Interviewer: The target is UPF0235 protein BHW56_01470 from Alphaproteobacteria, with this sequence: MFYDTVAEGYVLRIRVTPNASKCGVSGTFSDSIGAVFLKISLISVPEKGKANQELIKYLAKTLHENKGSFSLLSGETDRCKKIFLQTAHSPETEEKLRQMEKMS

The starting nanobody, numbered sequentially along its chain, is: DVQLQESGGGLVQAGGSLRLSCAASGSTSDIIVMGWWRQAPGKEREFVARIYAGGSTRLADSVKGRFTISIDSAENTLALQMNRLKPEDTAVYYCFAITYDKYWGQGTQVTVSS

Designer: All the structures and binding effects here are computed predictions, not measurements.

Interviewer: The first variant changes the binder's Val33 to Tyr in CDR1. The valine rests against the target's Phe84. What happens?

Designer: Predicted binding is about the same, so the starting design remains the incumbent. Tyrosine keeps the Phe84 contact and also reaches the target's Glu8, packing and hydrogen bonding there, without evident benefit.

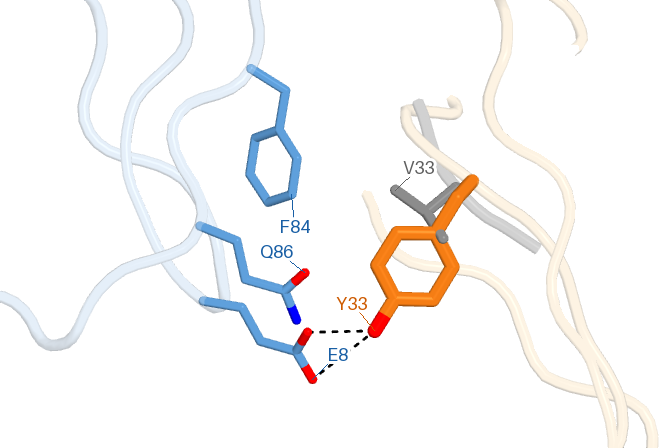
Val33 to Tyr near target Glu8, Phe84 and Gln86, with the old side chain gray, the new one orange and target residues blue. Here and below, any dashes link polar atoms that lie close in one sampled model; the text follows the consensus of the predictions, so the two can differ.

Interviewer: What about Arg50 to Tyr, Ala53 to Asn and Ser56 to Pro in CDR2? Arg50 forms a salt bridge with target Glu8 and a hydrogen bond with Gln86. The other two graze target Leu73 and Ser71, respectively.

Designer: The variant is predicted to bind far worse, with no reliable placement on the target. Losing arginine's charge or stiffening the loop with proline could be responsible, but the mutations can't be separated.

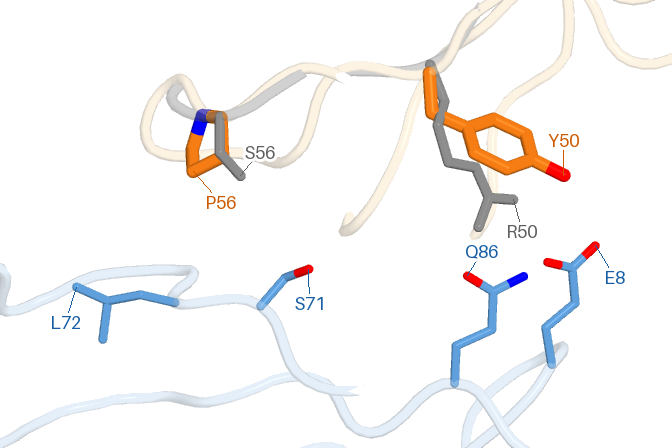
Arg50 to Tyr and Ser56 to Pro, overlaid on the earlier pose, with target Glu8, Ser71, Leu72 and Gln86.

Interviewer: Suppose Val33 to Tyr comes with Tyr100 to Lys and Asp101 to Asn in CDR3. Val33 touches target Phe84, Tyr100 has a backbone hydrogen bond with target Ala7, and Asp101 brushes that alanine.

Designer: The modelled interaction gets stronger, making this the incumbent. Tyr33 contacts Phe84 and hydrogen bonds to Glu8, while the Ala7 contacts persist. Since Tyr33 alone is neutral, the CDR3 changes probably contribute, perhaps by making the loop more positive near acidic Glu8.

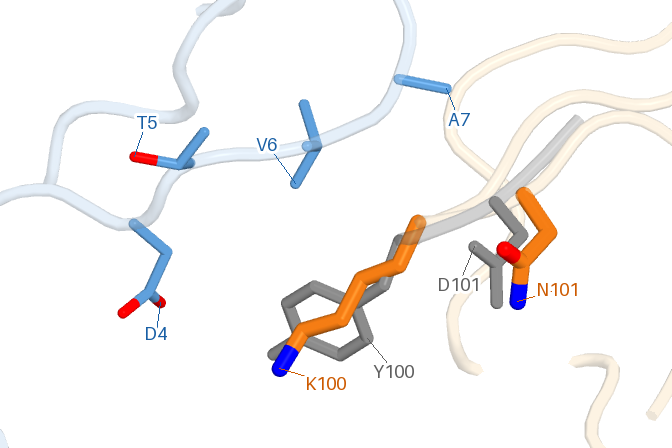
Tyr100 to Lys and Asp101 to Asn beside target Asp4, Thr5, Val6 and Ala7.

Interviewer: Ile32 in CDR1 sits against the target's Val6, Val11, Leu73 and Phe84. How does Ile32 to Ser fare?

Designer: It is predicted to impair binding severely, and no dependable pose emerges. Those target residues form a hydrophobic patch, which a small, polar serine probably covers poorly.

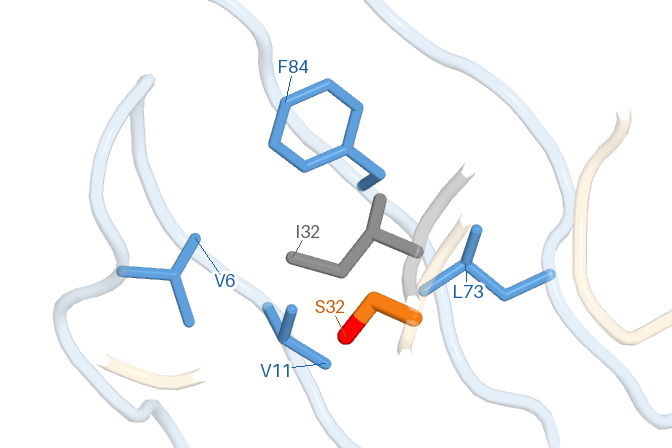
Ile32 to Ser with target Val6, Val11, Leu73 and Phe84.

Interviewer: And Ala53 to Phe, where the incumbent's alanine lies against target Leu73?

Designer: The modelled interaction gets much weaker, leaving the binder's position uncertain. Phenylalanine suits leucine chemically, so the likely problem is room: a ring may not fit where a methyl group does.

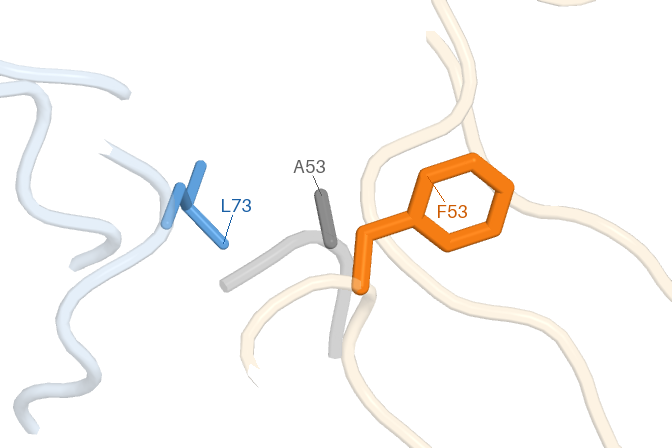
Ala53 to Phe beside target Leu73.

Interviewer: Phe96 in CDR3 only skims target Glu8. What does Phe96 to Ser do?

Designer: Predicted binding hardly moves, and the incumbent stays. Serine makes no lasting target contact, and the binder's Lys102 stops packing against Glu8. The ring appears to contribute little to this interface.

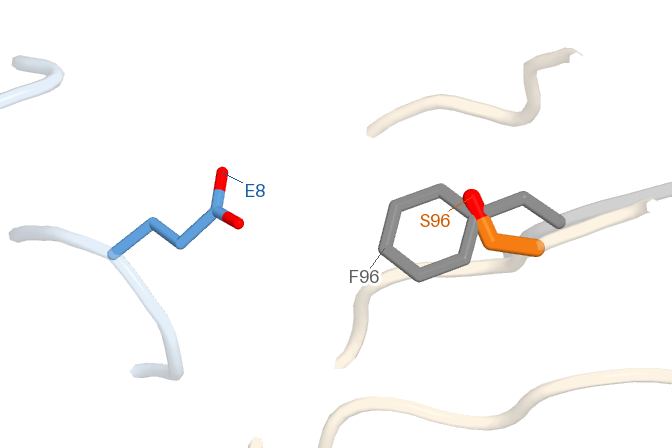
Phe96 to Ser with target Glu8.

Interviewer: Take Ile32 to Val, again at the residue touching target Val6, Val11, Leu73 and Phe84.

Designer: This is predicted to improve binding and becomes the incumbent. Valine keeps Val6, Leu73 and Phe84 but lets go of Val11, and the binder's Lys100 loses its backbone bond to Ala7. Those losses don't explain the gain. Unlike serine, valine stays hydrophobic and branched, and it may fit more comfortably than isoleucine.

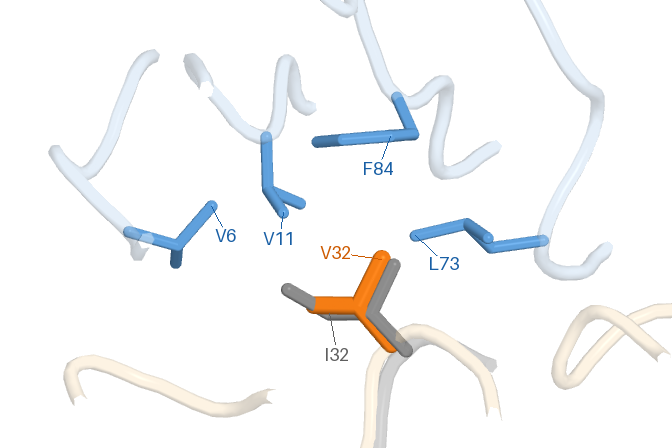
Ile32 to Val among target Val6, Val11, Leu73 and Phe84.

Interviewer: Tyr33 now hydrogen bonds to target Glu8 and leans on both Glu8 and Phe84. What about Tyr33 to His?

Designer: It is predicted to bind far worse. Histidine keeps the hydrogen bond and the Phe84 contact, losing the packing against Glu8. Elsewhere, the binder gains a salt bridge from Arg50 to Glu8, a hydrogen bond from Tyr52 to Gln86, and Lys100's backbone bond to Ala7. The contacts don't account for the drop, though histidine may be too polar beside Phe84, where valine and tyrosine both serve.

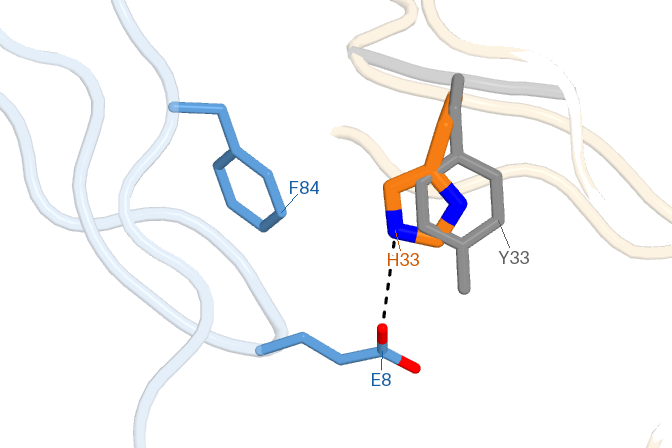
Tyr33 to His with target Glu8 and Phe84.

Interviewer: Consider Val32 to Met with Tyr52 to His. Val32 touches target Val6, Leu73 and Phe84, while Tyr52 in CDR2 covers Ser71, Leu73 and Phe84.

Designer: Together they are predicted to impair binding sharply, with no trustworthy pose. Methionine may be too long, or histidine too polar for that surface. Either could be responsible.

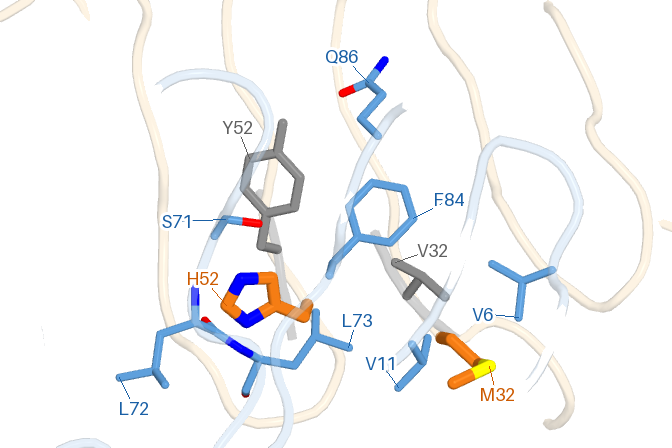
Val32 to Met and Tyr52 to His near target Val6, Val11, Ser71, Leu73 and Phe84.

Interviewer: Thr99 in CDR3 hydrogen bonds to target Ala7, backbone to backbone. How does Thr99 to Tyr compare?

Designer: The modelled interaction gets weaker. That bond survives, the binder's Lys100 regains its own to Ala7, and its Asp30 forms a salt bridge with target Lys82, but Arg50 loses its bond to Gln86. The bulky ring may shift the loop, although the contacts give no clear explanation.

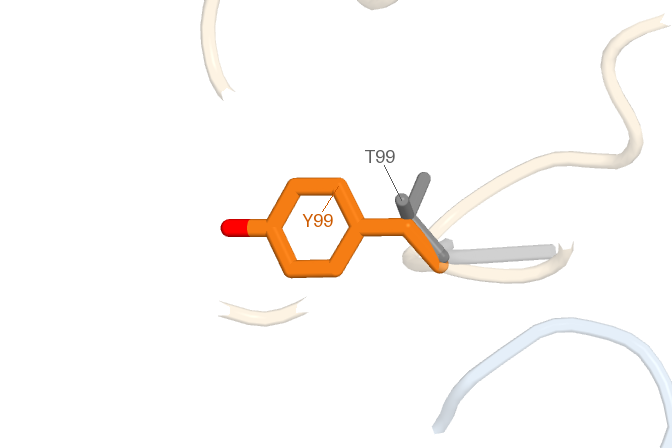
Thr99 to Tyr, with no target residue close enough to be drawn.

Interviewer: And Lys100 to Arg? The lysine lightly touches target Thr5, Val6 and Ala7.

Designer: Predicted binding is essentially unchanged, so lysine stays. Arginine makes the same glancing contacts, suggesting that either long, positive side chain will do.

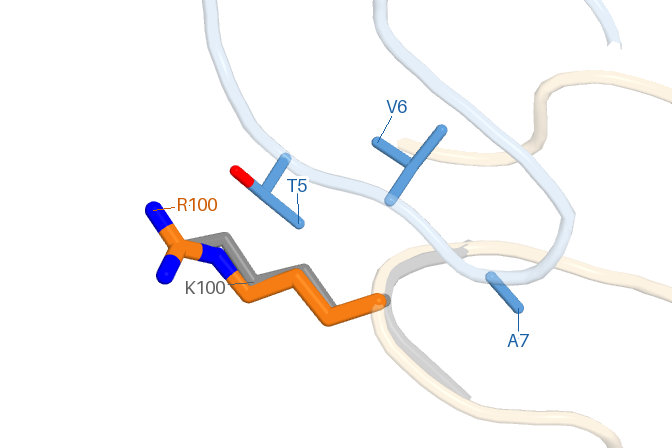
Lys100 to Arg beside target Thr5, Val6 and Ala7.

Interviewer: What about Thr99 to Val with Lys102 to Leu? Thr99 has its backbone bond to target Ala7, and Lys102, also in CDR3, lies along target Glu8.

Designer: The pair is predicted to bind much worse and finds no convincing pose. Removing a positive charge beside Glu8 is a plausible cause, but this variant doesn't isolate it.

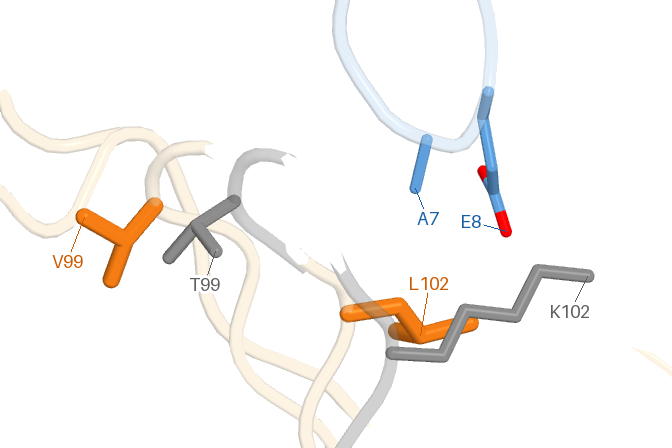
Thr99 to Val and Lys102 to Leu with target Ala7 and Glu8.

Interviewer: Now Gly54 to Tyr, Ile98 to Gln and Lys100 to Leu. Gly54 in CDR2 shares a backbone hydrogen bond with target Leu73. Ile98 in CDR3 contacts target Ala7, Glu8 and Phe84, and Lys100 brushes Thr5, Val6 and Ala7.

Designer: The modelled interaction gets far weaker, and the pose is unresolved. Tyrosine could crowd the backbone pairing, glutamine puts a polar group near Phe84, and leucine removes a charge. Their shares are unknown.

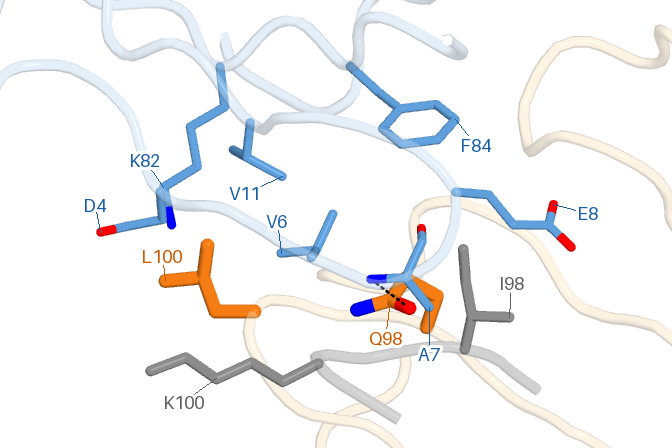
Ile98 to Gln and Lys100 to Leu near target Asp4, Val6, Ala7, Glu8 and Phe84.

Interviewer: How about Ile98 to Leu, at that same contact with target Ala7, Glu8 and Phe84?

Designer: Leucine is predicted to improve binding, and the variant becomes the incumbent. It touches the same residues, while the binder's Lys102 gains a salt bridge with Glu8. Moving the branch point may let the loop settle better without giving up hydrophobic contact.

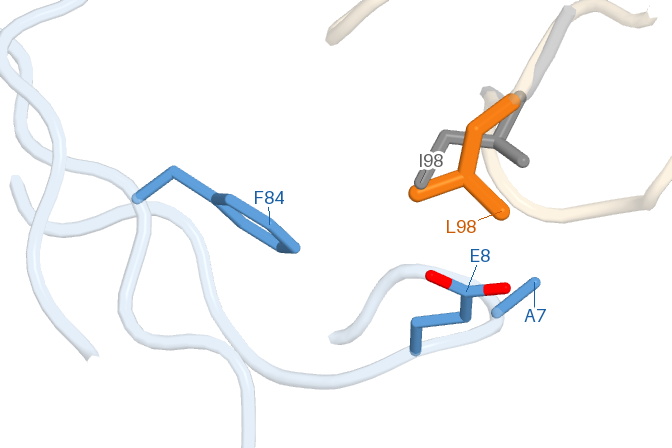
Ile98 to Leu with target Ala7, Glu8 and Phe84.

Interviewer: Tyr52 covers target Ser71, Leu73 and Phe84. What does Tyr52 to Phe do?

Designer: The modelled interaction holds about level, and tyrosine stays. Phenylalanine covers the same surface, so the ring seems to matter more than the hydroxyl.

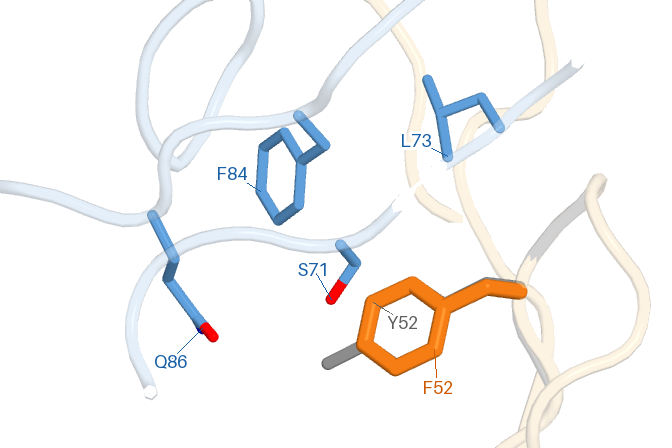
Tyr52 to Phe with target Ser71, Leu73, Phe84 and Gln86.

Interviewer: Take Ser56 to Gly with Thr99 to Val. Ser56 has no persistent target contact, and Thr99 makes the backbone bond to target Ala7.

Designer: This variant is predicted to bind better and takes over as incumbent. Gly56 stays clear of the target, and Val99 gives up the Ala7 bond, just grazing Val6. Lys100 now bonds to the backbones of target Thr5 and Ala7, while Val32 loses Val6 and Lys102 loses its salt bridge. CDR3 may be seated better, though neither mutation can take sole credit. Valine's acceptability here also casts suspicion on Leu102 in the earlier pair.

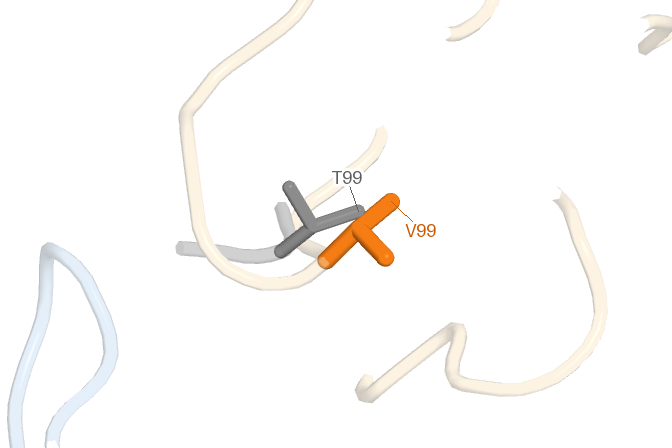
Thr99 to Val, with no target residue near enough to be shown.

Interviewer: What about Val32 to Leu, Tyr33 to Phe and Tyr52 to Thr? All three touch target Phe84. Val32 also meets Leu73, Tyr33 packs and hydrogen bonds with Glu8, and Tyr52 covers Ser71 and Leu73.

Designer: They are predicted to impair binding greatly, with no credible pose. Phenylalanine can't make the side-chain bond to Glu8, threonine removes a ring, and leucine changes the shape. Disturbing so much around Phe84 probably hurts, but no single culprit is identifiable.

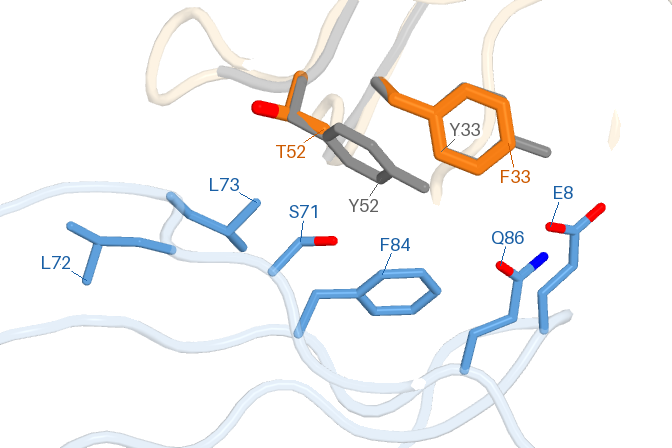
Tyr33 to Phe and Tyr52 to Thr, overlaid on the earlier pose, with target Glu8, Ser71, Leu73, Phe84 and Gln86.

Interviewer: Which design is best overall?

Designer: The incumbent carrying Ile32 to Val, Val33 to Tyr, Ser56 to Gly, Ile98 to Leu, Thr99 to Val, Tyr100 to Lys and Asp101 to Asn. It is predicted to bind far better than the start, with a confidently modelled interface. Its sequence is: DVQLQESGGGLVQAGGSLRLSCAASGSTSDIVYMGWWRQAPGKEREFVARIYAGGGTRLADSVKGRFTISIDSAENTLALQMNRLKPEDTAVYYCFALVKNKYWGQGTQVTVSS

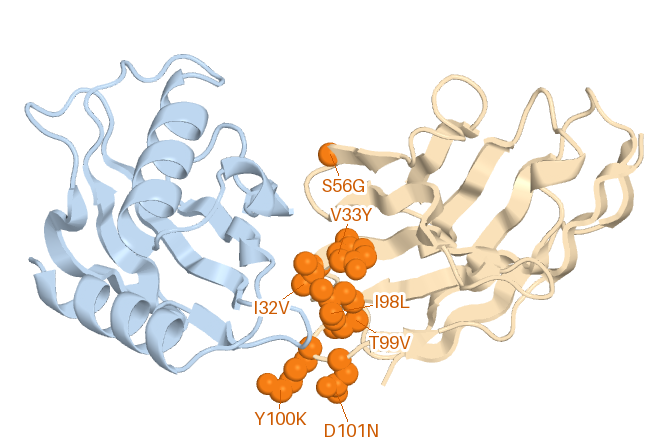
The whole final complex, with the target pale blue, the binder pale orange and side chains that differ from the start as orange spheres.

Interviewer: So what does this target want from a binder?

Designer: The predictions favor well-fitted hydrophobic cover for the target's Leu73 and Phe84. On the binder, that means compact valine at 32, an aromatic ring at 52, small alanine at 53 and leucine at 98, with Tyr33 spanning target Phe84 and Glu8.

Around that core, they favor positive side chains at binder positions 100 and 102, along the target's Thr5 to Glu8 stretch. Hydrogen bonds complete the interface: binder Lys100 to the Thr5 and Ala7 backbones, Gly54 to the Leu73 backbone, Arg58 to the Gly68 backbone, and Arg50 to Gln86.

They disfavor serine at 32, histidine at 33, and bulky rings at 53 or 99. Replacing Arg50, Gly54 or Lys102 also looks risky, although that evidence comes only from combined mutations.